# Tuning a nanobody against Paramecium Med31

The target is Mediator of RNA polymerase II transcription subunit 31 (Med31) from Paramecium: MQKIYDDYKRFQMDLEFVQLLANPQYIYQLATKQYFEDDQFVNYLQYLLYFKRPEFLKYIKYPVCIKMLDCLQNEEFRLQMKDRNFADKISKQIEVTFQILQSK

The starting binder is a nanobody of 116 residues: EVQLVESGGGLVQAGGSLGLSCSASGLTSSTLSSGWYRQAPGKQREFVARILLADITIYADTVKGRFTISRDNAKNTVYLQMNSLKPEDTAVYYCSSTTFSGEDYWGQGTLVTVSS

The site is mostly helical. It combines a nonpolar and aromatic patch, including target M13, F17, Y26, F41 and Y44, with charged residues such as D6, K9 and E16. The nanobody meets it with all three CDR loops and some framework.

Nothing here is measured: both the structures and the effects on binding come from computation. Each variant carries one swap in the binder and is compared with the parent, the best design up to that point. Numbering runs sequentially along each chain rather than following an antibody scheme.

## 1. What does L53->K do in CDR2?

Result: The variant is a poorer predicted binder, and the parent stays. Binder L53 rests against target F17, L30, Y35 and F41, and its backbone hydrogen-bonds to Y26. With lysine, no reliable complex emerges, probably because a charge is costly to bury among these oily side chains.

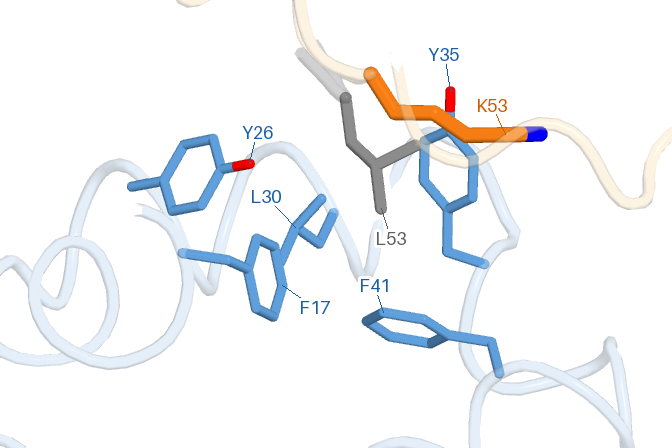
L53->K, laid onto the parent's pose near target F17, Y26, L30, Y35 and F41, with the old side chain gray, the new one orange and target residues blue. Only one of the repeated predictions is pictured each time, with dashes for its possible hydrogen bonds; only those that persist from model to model count as bonds in the text.

## 2. How does L32->G fare in CDR1?

Result: This is a poorer predicted binder and is dropped. Leucine lies against the rings of target F17 and Y44. Glycine has no side chain to cover them and may loosen the loop, and the binder's placement becomes uncertain.

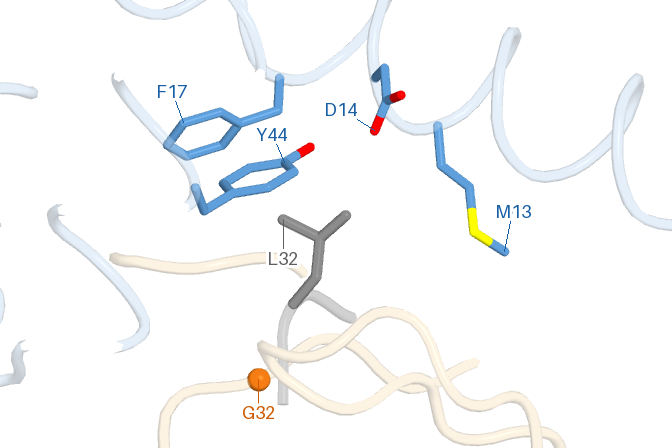
L32->G, laid onto the parent's pose near target M13, F17 and Y44.

## 3. What follows from R50->G in CDR2?

Result: The swap gives a poorer predicted binder and is not kept. Arginine forms a salt bridge with target E16 while leaning on M13. Glycine can do neither, which likely explains why no dependable pose remains.

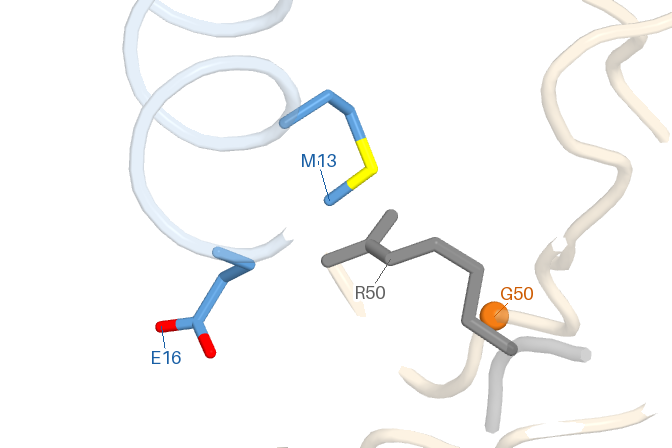
R50->G, with target M13 and E16.

## 4. What does F100->I do in CDR3?

Result: The variant is a poorer predicted binder, so phenylalanine stays. Its ring sits against target Q40, F41 and Y44. Isoleucine is also nonpolar but yields no trustworthy pose, suggesting that the ring's reach or flat shape matters.

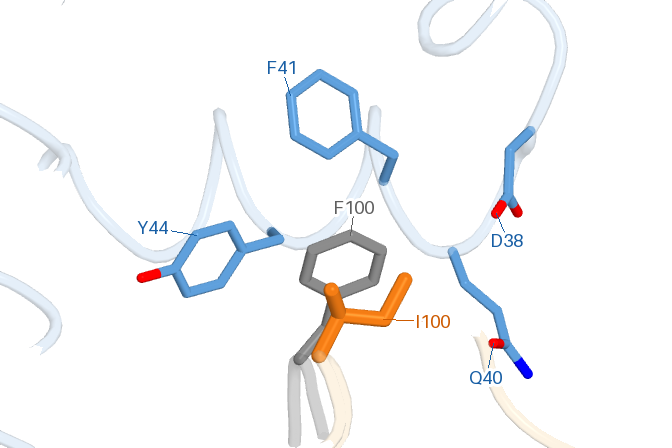
F100->I, with target D38, Q40, F41 and Y44.

## 5. What about F100->N?

Result: It too is a poorer predicted binder and is set aside. The model again cannot place the binder with confidence. A small polar amide seems ill suited to replace a ring beside target F41 and Y44.

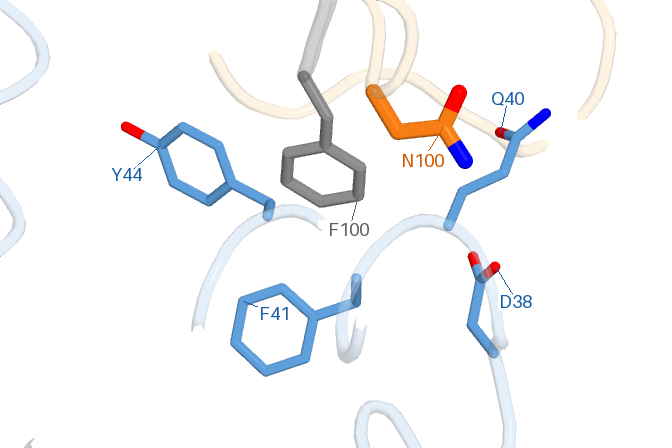
F100->N, laid onto the parent's pose near target D38, Q40, F41 and Y44.

## 6. How does D104->Q fare in CDR3?

Result: The variant is a better predicted binder and becomes the parent. Aspartate pairs with target K9 but lies near the similarly negative D6, while neutral glutamine only grazes K9 and M13. The backbones of binder F100 and S101 gain hydrogen bonds to target R10, and binder Y37 and S96 lose their contacts with K9. The benefit may come from this resettling of the loop in this particular parent.

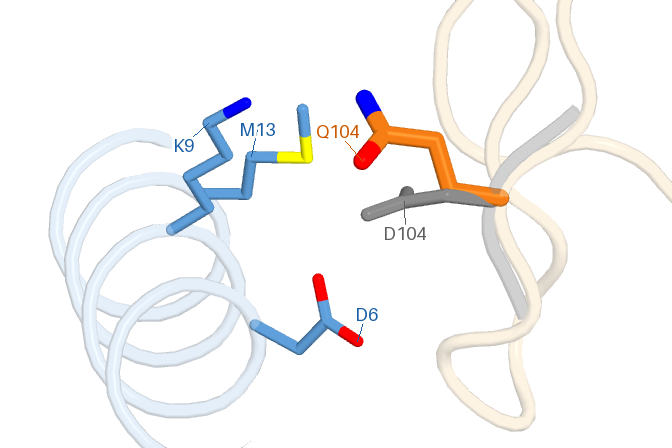
D104->Q, with target D6, K9 and M13.

## 7. What does S33->A do in CDR1?

Result: This swap makes a better predicted binder and is carried forward. Serine and alanine both just brush target M13. Elsewhere, binder Y37 regains target K9 and binder I56 settles against target L20. Removing a hydroxyl beside methionine may help, though the local contacts offer little explanation.

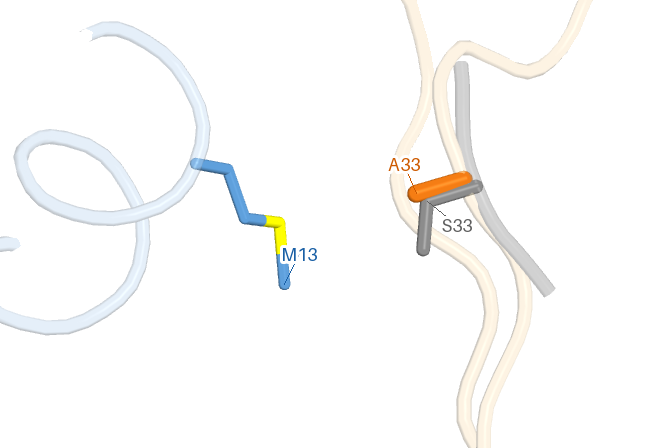
S33->A, with target M13.

## 8. What happens with R50->L in CDR2?

Result: The variant is a poorer predicted binder and is discarded. Leucine keeps the contact with target M13 but cannot form the salt bridge to E16. Together with the glycine variant, this points to the charge pair as an important part of arginine's role.

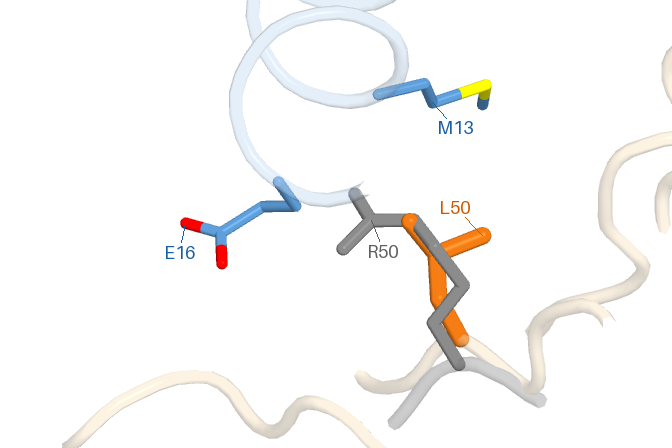
R50->L, with target M13 and E16.

## 9. How does Q104->E compare in CDR3?

Result: It is about an equal predicted binder, so glutamine stays. Glutamine only skims the target around D6, K9 and M13. Glutamate lies against K9 and forms a salt bridge with it, but brings negative charge near D6. Attraction and repulsion may roughly cancel.

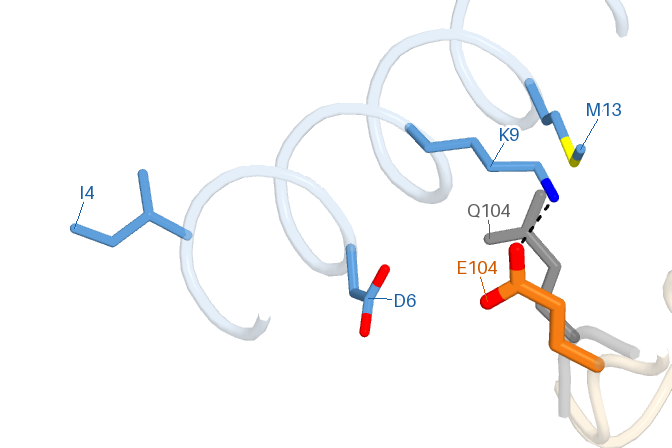
Q104->E, with target I4, D6, K9 and M13.

## 10. What does L32->N do in CDR1?

Result: The variant is a far poorer predicted binder and is not kept. Asparagine is close to leucine in size but polar, and no credible pose survives. Target F17 and Y44, which leucine covers, appear to need a nonpolar partner.

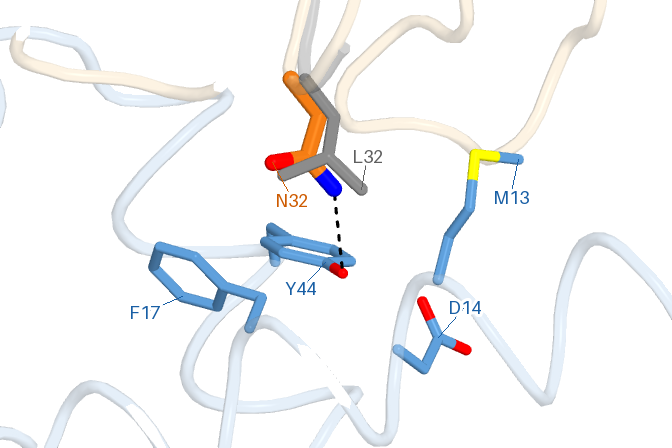
L32->N, with target M13, D14, F17 and Y44.

## 11. What follows from G102->Q in CDR3?

Result: The variant is a comparable predicted binder, and the parent is unchanged. Glycine hardly meets target Y5 and R10, whereas glutamine reaches R10, Y44 and Y47. Binder S29 gains a hydrogen bond to target Q40, and binder L32 and A33 close onto M13. However, binder F100 loses its contact with Y44 and its backbone bond to R10, perhaps offsetting the gains.

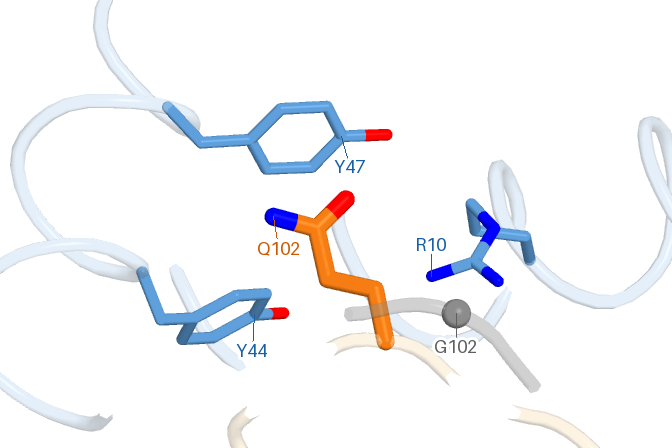
G102->Q, with target R10, Y44 and Y47.

## 12. How does Y105->L fare in CDR3?

Result: This gives a poorer predicted binder, so tyrosine stays. The ring rests on target K3, while leucine makes no lasting contact with the target. An aromatic face is plausibly the better surface for lysine's long side chain.

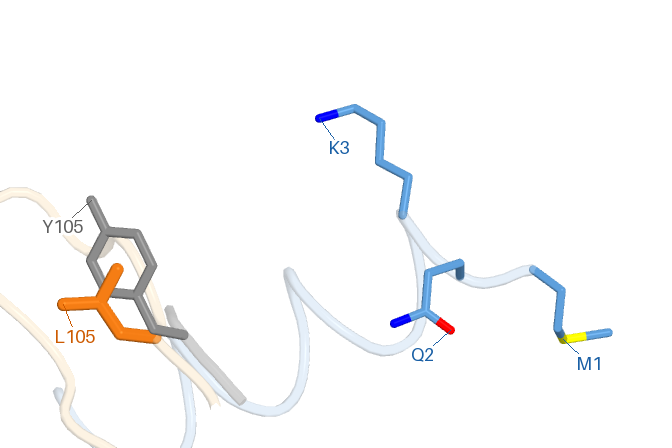
Y105->L, with target M1, Q2 and K3.

## 13. What does L52->N do in CDR2?

Result: The variant is a far poorer predicted binder and is dropped. Both residues merely graze target L20, but the neighboring binder L53 loses its backbone bond to Y26 and its contacts with L30 and F41. Binder L32, A54 and F100 pick up target M13, L20 and Y35, respectively, apparently without compensating. L52 may help hold CDR2 in shape.

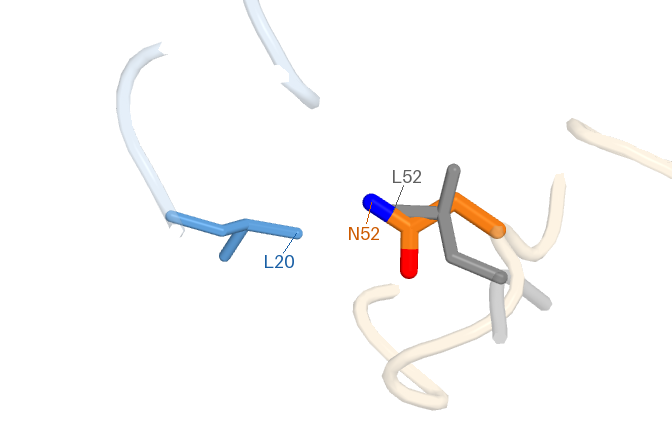
L52->N, with target L20.

## 14. What happens with L32->I in CDR1?

Result: It is a poorer predicted binder, and leucine stays. Isoleucine keeps target Y44 but loses F17. Binder F100 also gives up its backbone bond to target R10, while binder W106 gains target Y5. Isoleucine branches closer to the backbone, so shape seems to matter here as well as nonpolar character.

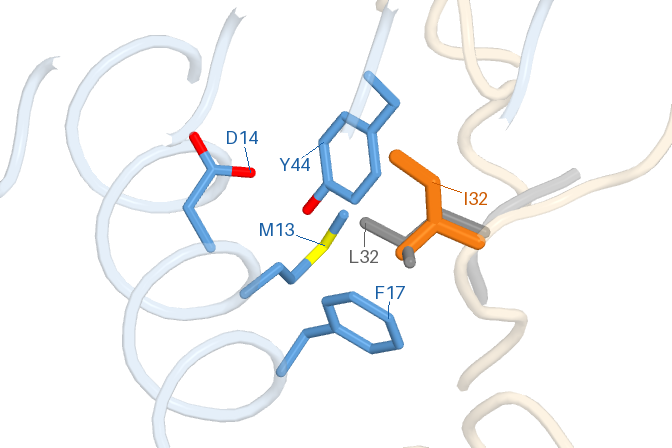
L32->I, with target M13, D14, F17 and Y44.

## 15. What does G102->R do in CDR3?

Result: The variant is a better predicted binder and takes over as parent. Where glycine has almost no contact, arginine lies against target Y44 and Y47. As with glutamine, binder S29 bonds to Q40, L32 and A33 meet M13, and F100 loses Y44 and its bond to R10. The contacts alone do not explain arginine's advantage, though its flat, positive tip may suit the tyrosine rings.

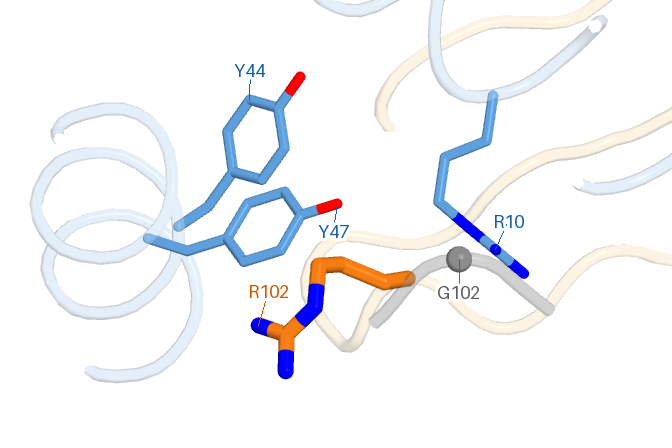
G102->R, with target R10, Y44 and Y47.

## 16. How does R50->L fare in this parent?

Result: The variant is a far poorer predicted binder and is discarded. Without the arginine that touches target M13 and pairs with E16, the model now finds no reliable pose. The new R102 evidently does not make up for that loss.

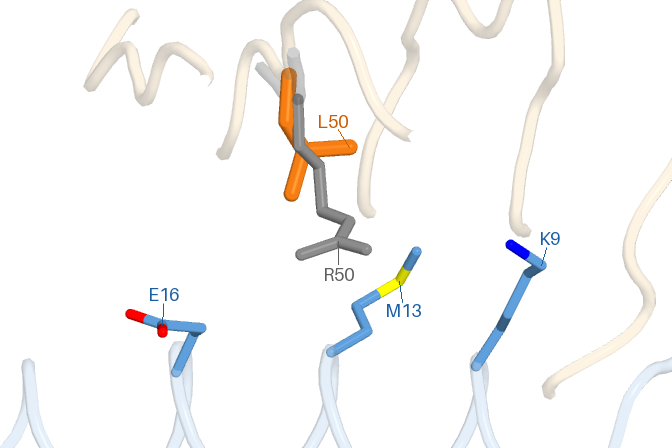
R50->L, with target K9, M13 and E16.

## 17. What follows from A54->L in CDR2?

Result: This is a better predicted binder and becomes the parent. Alanine touches target Y26 and Q29, and leucine keeps both while extending to L30 and K33. Binder L52 also comes against target E16, while binder Q104 stops resting on D6. The larger side chain probably helps by covering more nonpolar surface, including the carbon chain of K33.

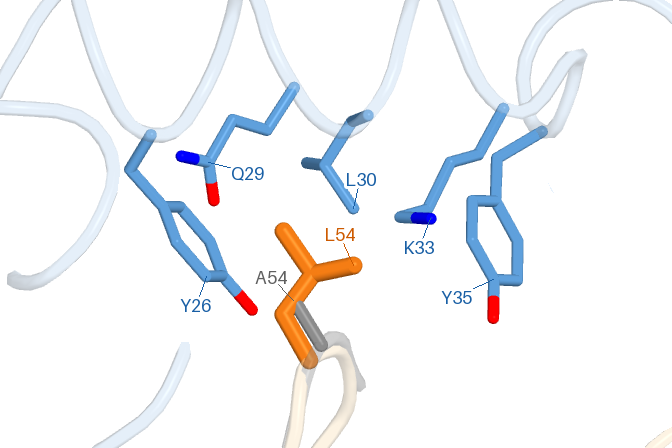
A54->L, with target Y26, Q29, L30, K33 and Y35.

## 18. How does Q104->D compare in CDR3?

Result: It is a similar predicted binder, so glutamine is retained. Here glutamine hydrogen-bonds to target K9 and the backbone of D6, and leans on K9 and R10. Aspartate forms salt bridges with K9 and R10 but sits near the negative D6, and binder R102 ends up near the positive R10. These effects may balance, and glutamine's earlier advantage seems to depend on the surrounding design.

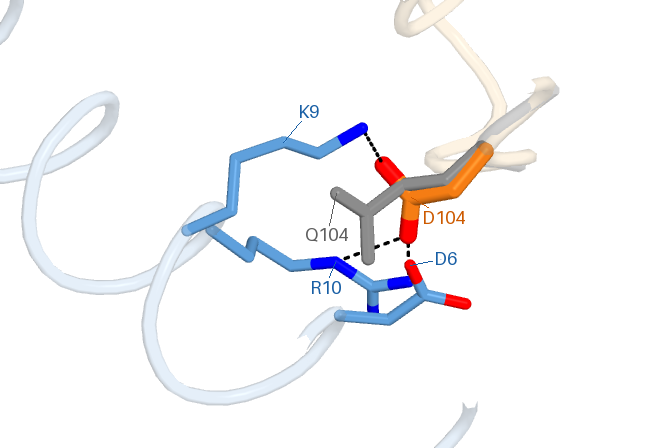
Q104->D, with target D6, K9 and R10.

## 19. What does L52->R do in CDR2?

Result: The variant is a far poorer predicted binder and is not kept. Leucine rests on target E16, while arginine forms a salt bridge with it and touches L20. Binder Q104 regains target D6, but binder L32 and A33 lose M13 and binder L54 loses K33. As with asparagine, replacing this leucine seems to unsettle the packing around it, and the new salt bridge does not compensate.

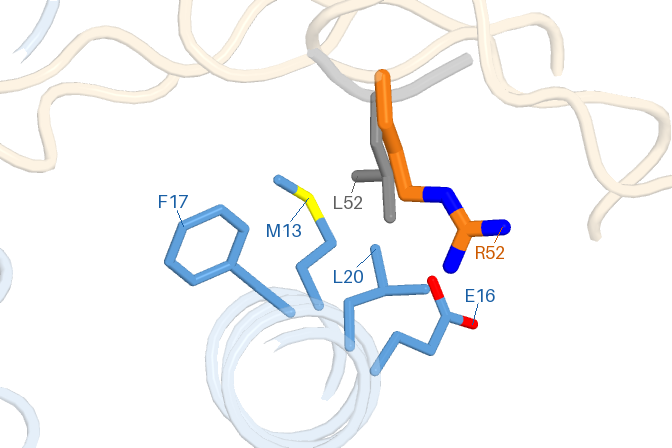
L52->R, with target M13, E16, F17 and L20.

## The resulting design

The best design overall carries S33->A, A54->L, G102->R and D104->Q. It is a far better predicted binder than the start, with a confidently modelled interface.

Its sequence is: EVQLVESGGGLVQAGGSLGLSCSASGLTSSTLASGWYRQAPGKQREFVARILLLDITIYADTVKGRFTISRDNAKNTVYLQMNSLKPEDTAVYYCSSTTFSREQYWGQGTLVTVSS

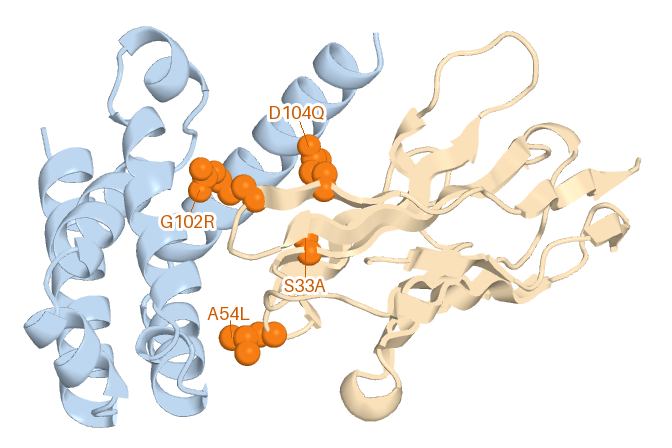
The whole final complex, with the target pale blue, the binder pale orange and the side chains that differ from the start as orange spheres.

## What this target wants from a binder

The predictions favor a closely fitted nonpolar core. Binder L32 covers target M13, F17 and Y44, binder L53 meets L30, Y35 and F41, and binder F100 sets an aromatic ring beside Y35 and F41. Leucine at binder position 54 extends this coverage, leucine at 52 appears to support it, and alanine is preferred to serine at 33.

Around that core, they favor arginine at binder position 50 to pair with target E16, arginine at 102 against target Y44 and Y47, and tyrosine over leucine at 105. Position 104, facing mixed charges, is more tolerant: glutamine serves well, and acidic residues can match it in some parents.

The predictions argue against polar or charged side chains at binder positions 32, 52 and 53, against giving up R50 or the ring at 100, and against even a change of branching at 32. An added salt bridge is not in itself a predicted gain, especially when nearby packing is lost.